# Variants of a helical minibinder against a Moraxella DUF4440 protein

The target is a DUF4440 domain-containing protein from Moraxella. Its binding site is mostly helical, with some loop residues. It combines a leucine- and alanine-rich stretch near the N-terminus with a more polar surface bearing asparagines, glutamines and charged side chains.

Target sequence: MKNNTRHFLKKTVNASLLTAAIGTLGKLSGKNLGKGLSLGLFIGALGVQSLITTPAYAISEKDIGGYASAMTAAANNQNIAQISKLIADDAIISLSRNNKTTSLDKEGYLQLLQKSWAKASNYRYHINISDVVVTGNQARAQVTTTETWTQDGKPVKITTSSRATLSQSGANAVLLRSVAQVTVD

The binder is a 67-residue miniprotein that meets this site with two helices.

Starting sequence: QPIILSPEELDILFDRMEFAAEQIEMLMEKLAKGTKNPDEKAENLEFYVSKLMSLLRIFERHEKSQQ

The two are predicted to dock like this:
């Protein structure tokens, strides 16, 4: 019954932690009234995040450029919240390296990315999108990313070449599917 | 609505809850001590708070299905 004891302790600790974190966010919102979010709106966003829908529109070249720009900004700031907005909730991301393929859902990909960022210093991200084929509210494209950082005093460079499906979601195109080859230097 | 999770799915759920809790603790510490890019860290704190609440709701629905 190891899992029952673990579940009970985790539930109790997490509730206290959530209360403290909400208090911290409230103090920060009060400091910066010009950021456009009040504490009341933030609490509401925590409670209604799954109920907001947006109409689907045909994906455009501007939307794809917006995805590239937003992903660049989010990754270079290691901002997981902004990355999450650019990945569809039902996204599947397949990563292949050395003849091994791993398929990740959105949450698995975000956790992998955050774990990698925790080890990185001087992280840099670059994205190029080409060969775009639009069909309605989706586009398929060739996406090449280059990531560089220092880890344990040594340089790391990762180049990812993927075929991606982007879909329109509100104001942004988001990643829906990716089949990626990963090269580590 | 009831959610029935396998033992493997429960292990994944608790690993994700642990990870979210660790991120929340780290972000609160950094924000309290002063940090670069505090707006980004506050946004990430909000993200993990929302994630942990969502994961806790999934666990509660699973527990209800076992009653």
């Amino acid at each position: 019954m190891k899992n029952n004891t673990r579940h009970f302790l985790k539930k109790t600790v997490n509730a206290s932690l959530l209360t403290a974190a909400i208090g911290t966010l409230g103090k920060l919102s009060g400091k910066n009234l010009g950021k456009g979010l009040s504490l009341g709106l933030f609490i509401g966003a925590l409670g209604v995040q799954s109920l907001i829908t947006t109409p689907a529109y045909a994906i455009s070249e501007k939307d794809i450029g917006g995805y590239a720009s937003a992903m660049t900004a989010a990754a270079n700031n290691q901002n997981i919240a902004q990355i999450s907005k650019l990945i569809a909730d039902d996204a599947i991301i397949s990563l292949s390296r050395n003849n091994k393929t791993t398929s990740l859902d959105k949450e698995g990909y975000l956790q992998l990315l955050q774990k990698s960022w925790a080890k990185a210093s001087n992280y840099r991200y670059h994205i190029n999108i080409s060969d775009v084929v639009v069909t309605g509210n989706q586009a398929r494209a060739q996406v090449t990313t280059t990531e560089t950082w220092t880890q344990d005093g040594k340089p790391v460079k990762i180049t990812t070449s993927s075929r991606a499906t982007l879909s329109q979601s509100g104001a942004n195109a988001v990643l829906l599917r990716s089949v990626a080859q990963v090269t580590v230097d | 609505q009831p959610i029935i999770l396998s033992p493997e799915e429960l292990d994944i759920l608790f690993d994700r809850m642990e990870f979210a809790a660790e991120q929340i603790e780290m972000l609160m510490e950094k924000l309290a001590k002063g940090t670069k890019n505090p707006d980004e860290k506050a946004e990430n704190l909000e993200f993990y708070v929302s994630k942990l609440m969502s994961l806790l709701r999934i666990f509660e629905r699973h527990e209800k299905s076992q009653q």

All structures and binding outcomes here are computed, and none has been measured at the bench. Each variant is made from the best design so far and compared with it.

## 1. Ser50Thr

Ser50, on the binder's second helix, only grazes target Leu46. With threonine in its place, computed binding is essentially unchanged. Thr50 makes no lasting contact with the target, so its extra methyl group probably has little to rest against. The starting design is retained.

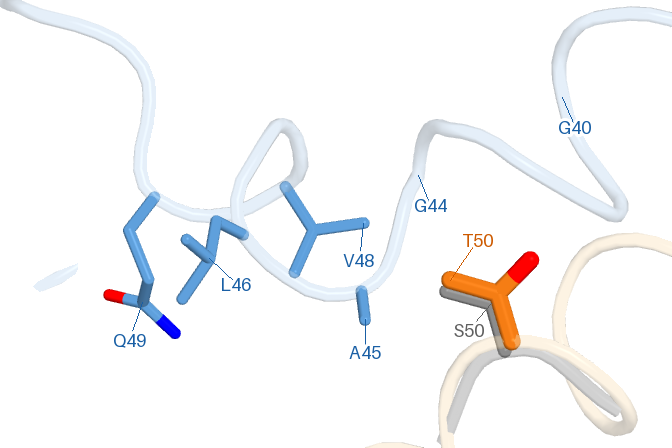
Ser50Thr, with the old side chain in gray, the new one in orange and target residues, including Ala45, Leu46 and Gln49, in blue. Only one of the repeated predictions is pictured each time, with dashes for its possible hydrogen bonds; the text follows the consensus of the predictions, so the two can differ.

## 2. Arg16His and Leu45Trp

Arg16, on the binder's first helix, forms a salt bridge with target Asp105 and lies against target Glu107. Leu45, on the second helix, contacts target Thr24 and Leu25.

The modelled interface deteriorates, and neither substitution is kept. The variant cannot be placed reliably on the target, so its contacts are unknown. Histidine may be too short and too weakly charged to maintain the salt bridge, and tryptophan may be too bulky for the leucine's place. Either could be responsible.

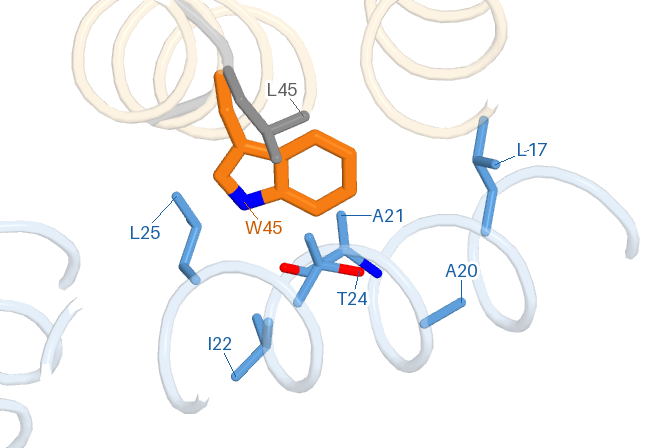
Leu45Trp laid onto the earlier design's pose, near target Ala21, Thr24 and Leu25.

## 3. Glu25Lys and Met53Leu

Glu25, on the binder's first helix, rests on target Leu17, while Met53, on the second, rests on target Leu18. Computed binding goes up with this pair, and both substitutions are carried forward.

Lys25 and Leu53 keep the same partners. Nearby, binder Leu52 and Leu56 shift from target Asn14 to Val13, and binder Phe59 leaves target His7. Lysine's longer hydrocarbon stem and leucine's compact shape could each suit this nonpolar stretch, but their contributions cannot be separated.

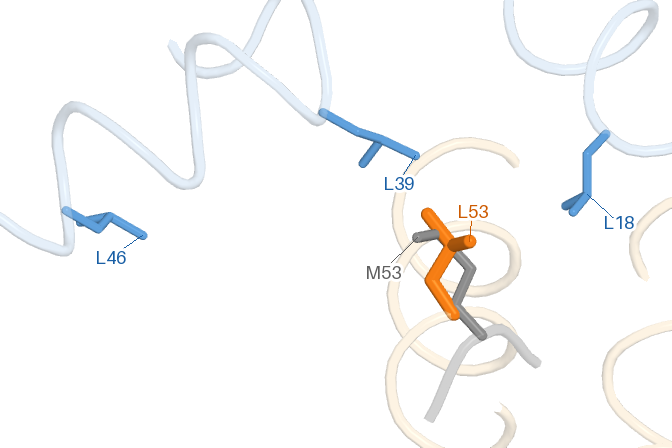
Met53Leu with target Leu18, Leu39 and Leu46.

## 4. Asp39Ala and Lys51His

Both positions lie on the binder's second helix. Asp39 has no stable partner on the target, whereas Lys51 lies along target Glu107 and forms a salt bridge with it.

Together the substitutions are expected to reduce affinity, and they are dropped. No dependable bound arrangement emerges. Loss of the charge pair is a plausible cause, although removing an aspartate near the start of a helix could also destabilize the binder.

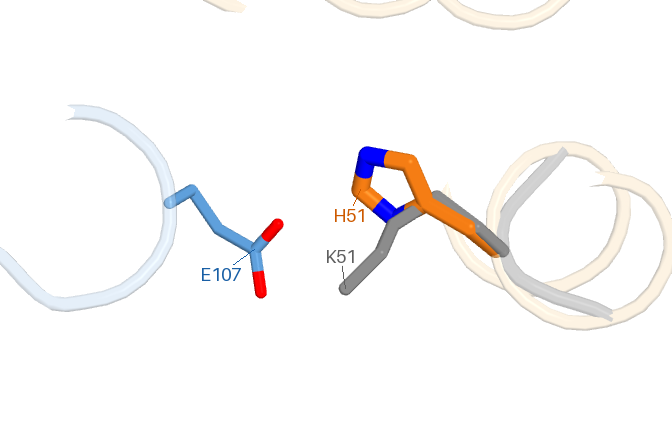
Lys51His superimposed on the earlier design's pose, beside target Glu107.

## 5. Arg16Ala and Leu31Glu

On the binder's first helix, Arg16 pairs with target Asp105 and touches Glu107, and binder Leu31 contacts target Leu28. Computed binding goes down sharply, so the best design so far stands.

The variant's position on the target is uncertain. Alanine cannot form a salt bridge, and glutamate would bring a charge up to a nonpolar partner. Both variants that replace Arg16 fare worse, which suggests that it matters, but each includes a second substitution.

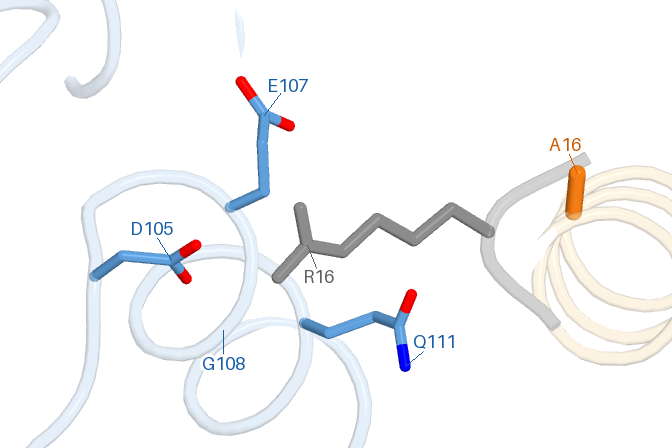
Arg16Ala laid onto the earlier design's pose, with target Asp105, Glu107 and Gln111.

## 6. Glu40Ser

Glu40 sits near the start of the binder's second helix, against target Asn77. The modelled interface improves greatly with serine, and this variant becomes the best design so far.

Ser40 fits against target Asn79 and hydrogen-bonds to it. Binder Asn44 gains contact with the same residue and a hydrogen bond to the backbone of target Gln78. Binder Gln23 now reaches target Gln114, while binder Glu43 loses its packing against target Gln82 but keeps the hydrogen bond. A small polar side chain probably lets the helix settle more snugly against this target loop.

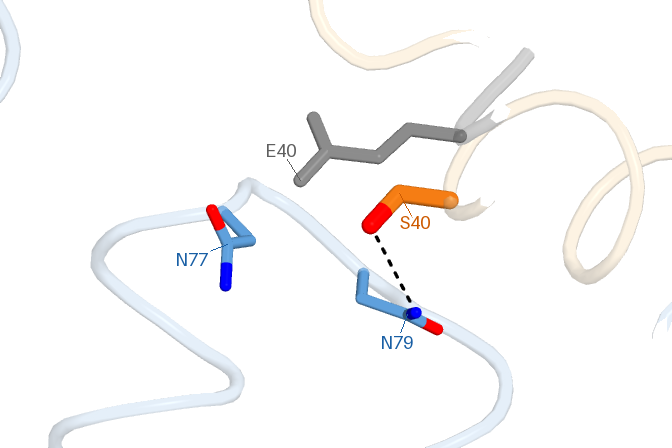
Glu40Ser with target Asn77 and Asn79.

## 7. Phe19Arg and Ala21Ser

Phe19, on the binder's first helix, lies across target Gln111, Gln114 and Lys115. Binder Ala21 just brushes target Val13 and Leu17. The pair is expected to reduce affinity substantially and is set aside.

Arg19 retains only Gln111, and Ser21 makes marginal contact with Leu17. Binder Gln23 exchanges its packing on target Gln114 for a hydrogen bond. The lost aromatic coverage seems the likelier cause, though a cost from the serine cannot be excluded.

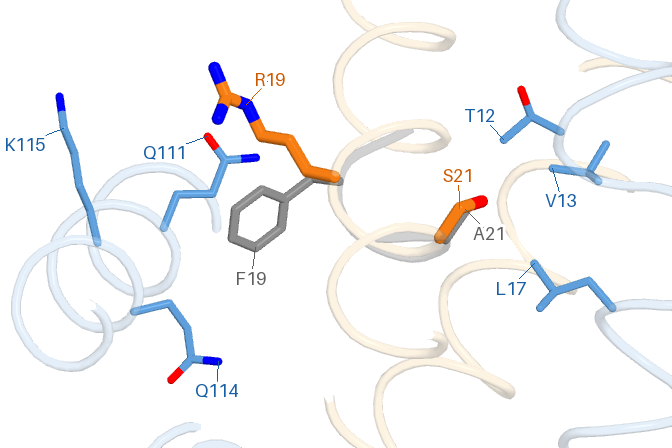
Phe19Arg and Ala21Ser with target Val13, Leu17, Gln111, Gln114 and Lys115.

## 8. Phe19Ile and Lys25Tyr

This variant replaces the binder's Phe19 ring, which covers target Gln111, Gln114 and Lys115, along with binder Lys25, which leans on target Leu17. The modelled interface deteriorates severely, and both substitutions are discarded.

The predicted complex is too uncertain to supply new contacts. Isoleucine is nonpolar but may be unable to cover the same surface as a flat ring. The bulky tyrosine could also contribute.

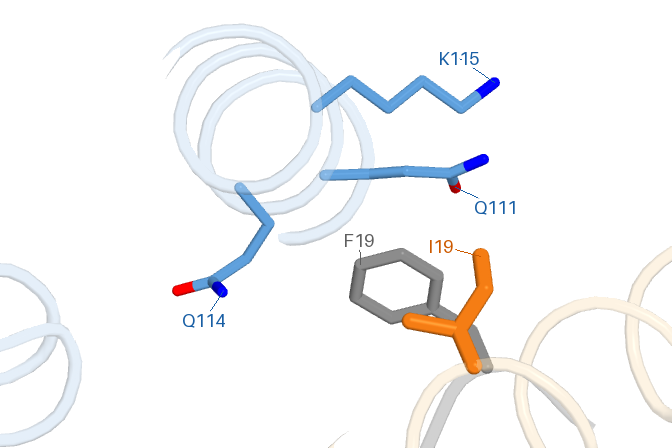
Phe19Ile with target Gln111, Gln114 and Lys115.

## 9. Phe19Asn

Here binder Phe19 alone changes, presenting a short amide where the ring meets target Gln111, Gln114 and Lys115. Computed binding goes down steeply, and phenylalanine stays.

Asn19 reaches only Gln111. Elsewhere, binder Phe14 moves from target Thr5 and Leu9 to His7, binder Glu18 pairs with target Lys10, and binder Val49 meets target Leu18. These additions apparently cannot make up for the ring's broad contact.

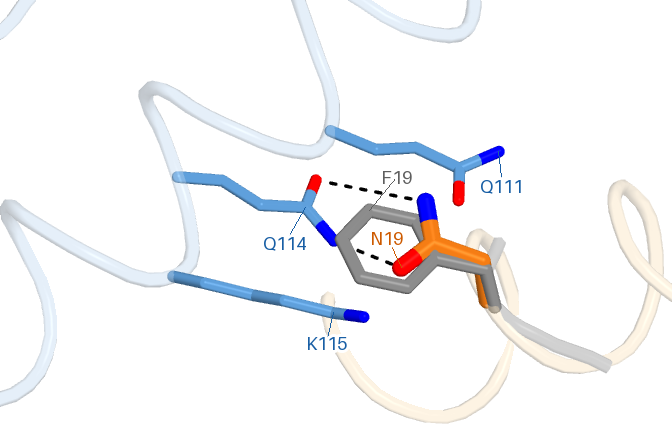
Phe19Asn beside target Gln111, Gln114 and Lys115.

## 10. Leu55Lys

Leu55, on the binder's second helix, makes no persistent contact with the target. Lysine here is expected to reduce affinity greatly and is not adopted.

The variant has no reliable placement, and interface contacts do not explain the result. Leu55 may help hold the binder's helices together, a role for which a charged side chain is poorly suited.

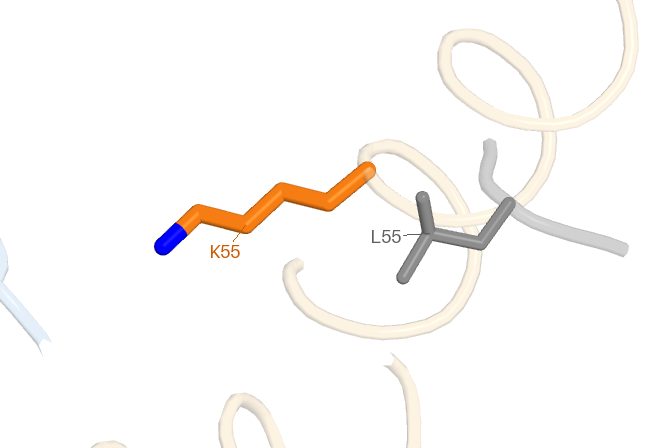
Leu55Lys laid onto the earlier design's pose, with no target residue close enough to be drawn.

## 11. Phe19Ser

Serine puts a small hydroxyl-bearing side chain where binder Phe19 spans target Gln111, Gln114 and Lys115. The modelled interface deteriorates markedly, leaving the best design so far unchanged.

Ser19 only skims Gln111, and binder Phe14 loses target Thr5 and Leu9. As with asparagine, the likely problem is lost packing. Glutamine and lysine have polar tips, but their hydrocarbon stems offer a surface for an aromatic ring.

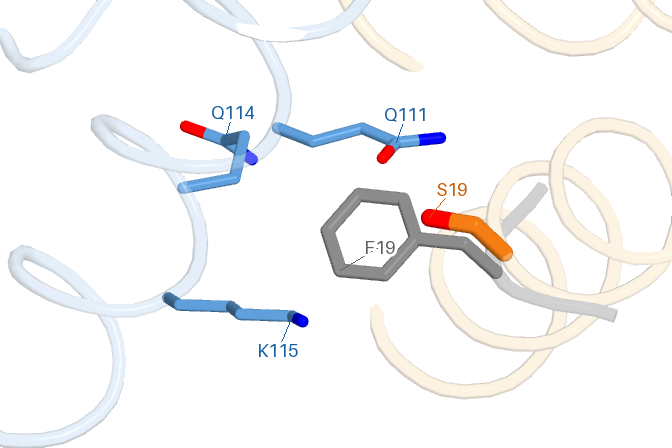
Phe19Ser near target Gln111, Gln114 and Lys115.

## 12. Glu43Asn

Glu43, on the binder's second helix, hydrogen-bonds to target Asn79 and Gln82. With the shorter, neutral asparagine, computed binding goes down by a wide margin, so glutamate is retained.

Asn43 makes neither bond and has only glancing contact with target Asn79 and Ala81. Binder Ser40 also lets go of Asn79 and bonds to the backbone of target Asn77 instead. Glutamate's reach, and perhaps its charge, seems to support the surrounding polar network.

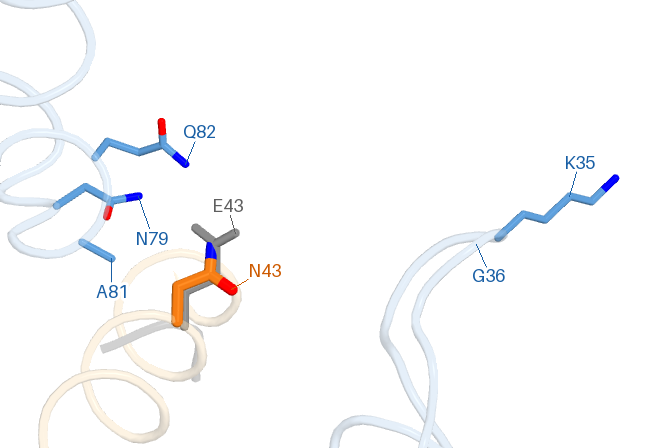
Glu43Asn with target Asn79, Ala81 and Gln82.

## 13. Glu43Thr

Threonine offers a hydroxyl in place of the binder Glu43 carboxylate that bonds to target Asn79 and Gln82. The substitution is expected to reduce affinity considerably and is rejected.

Thr43 scarcely reaches target Asn79 and Ala81, and binder Ser40 again loses its hydrogen bond to Asn79. The similar behavior of asparagine and threonine suggests that polarity alone is insufficient here.

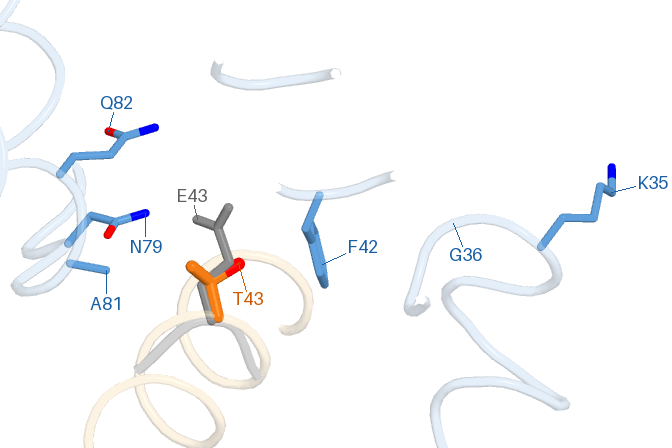
Glu43Thr near target Asn79, Ala81 and Gln82.

## 14. Phe19Ser and Glu46Tyr

Binder Phe19 covers target Gln111, Gln114 and Lys115, while Glu46, on the binder's second helix, touches target Leu25. Replacing both sends computed binding far down, and the pair is not kept.

Tyr46 spreads over target Leu25, Leu41 and Phe42, but Ser19 hardly meets Gln111. Among other shifts, binder Lys51 loses its packing against target Glu107. Phe19Ser causes a large predicted loss alone and could account for this one. Tyrosine does not rescue it, and its own effect remains unknown.

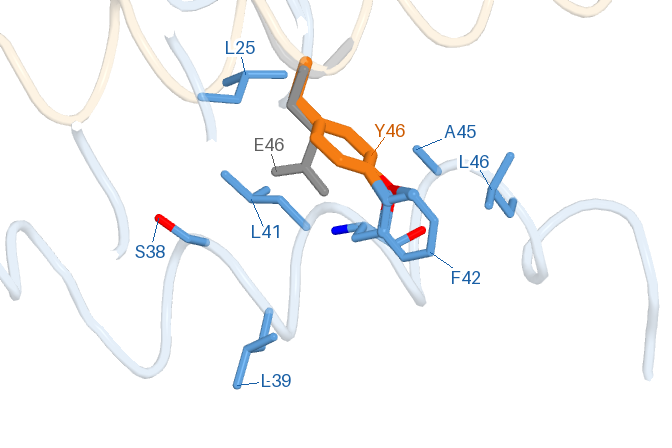
Glu46Tyr with target Leu25, Leu41 and Phe42.

## 15. Leu53Phe

Leu53, on the binder's second helix, sits against target Leu18. Computed binding holds about level with phenylalanine, and leucine stays.

Phe53 keeps Leu18 and adds target Ile22. Other contacts rearrange: binder Val49 gains target Leu25, for example, while binder Leu31 loses target Leu28. There appears to be room for a larger nonpolar side chain, with gains and losses roughly cancelling.

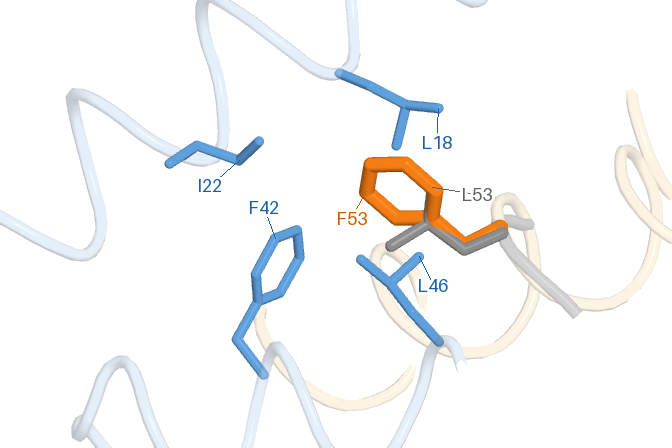
Leu53Phe with target Leu18, Ile22, Phe42 and Leu46.

## 16. Phe59Asn

Phe59, toward the end of the binder's second helix, leans on target Arg6. Asparagine is expected to enhance affinity, and the substitution is kept.

Asn59 has no regular target partner. Binder Leu52 regains target Asn14, and binder Phe14 loses target Thr5 and Leu9. These contacts do not clearly explain the gain, though a small polar residue may suit this charged edge of the site better than a large ring.

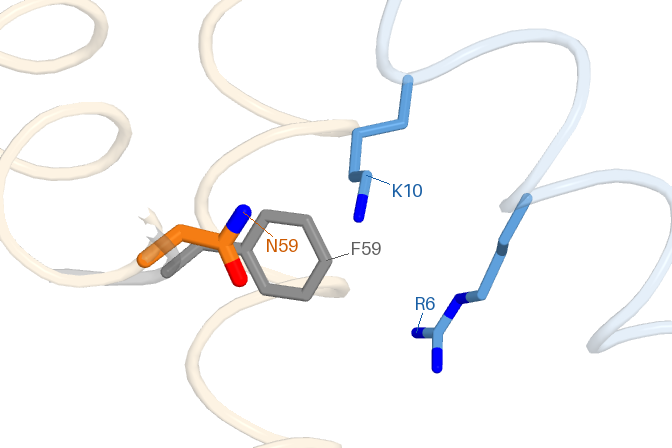
Phe59Asn with target Arg6 and Lys10.

## The resulting design

The best design overall is variant 16, which carries Glu25Lys, Glu40Ser, Met53Leu and Phe59Asn. Its computed binding is far better than that of the start, and its interface is predicted with confidence.

Final sequence: QPIILSPEELDILFDRMEFAAEQIKMLMEKLAKGTKNPDSKAENLEFYVSKLLSLLRINERHEKSQQ

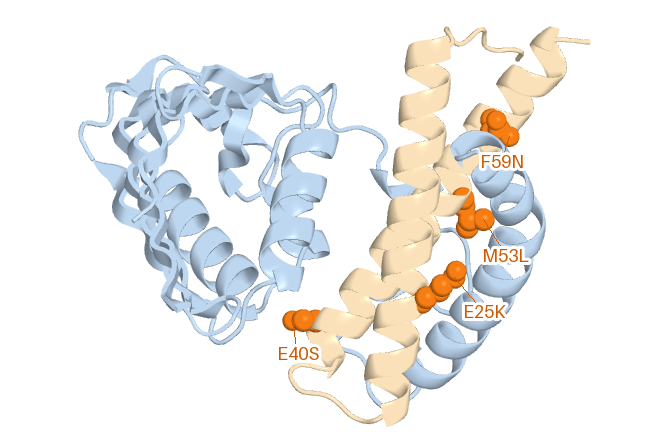
The whole final complex, with the target in pale blue, the binder in pale orange and side chains that differ from the start as orange spheres.

## What this target wants from a binder

The predictions favor a broad aromatic side chain at binder position 19, where phenylalanine covers target Gln111, Gln114 and Lys115. Around target Asn79, they favor a small hydrogen-bonding residue at binder position 40 and a long acceptor, glutamate, at 43, with binder Asn44 bonding to the target backbone. The preferences at 19, 40 and 43 each have support from single substitutions.

In the best model, binder Ile24, Met28, Leu45, Val49, Leu52 and Leu53, together with the stem of Lys25, cover the target's nonpolar stretch from Leu17 to Leu25. Binder Phe47 and Tyr48 cover target Ile80. Positive side chains at binder positions 16 and 51 appear preferred opposite target Asp105 and Glu107, though that evidence comes only from paired substitutions. Binder position 53 accepts leucine or phenylalanine, position 50 accepts serine or threonine, and position 59 does better with asparagine than phenylalanine.

The predictions argue against small polar residues at binder position 19, short neutral ones at 43, and lysine in place of binder Leu55, even though that leucine has no steady contact with the target.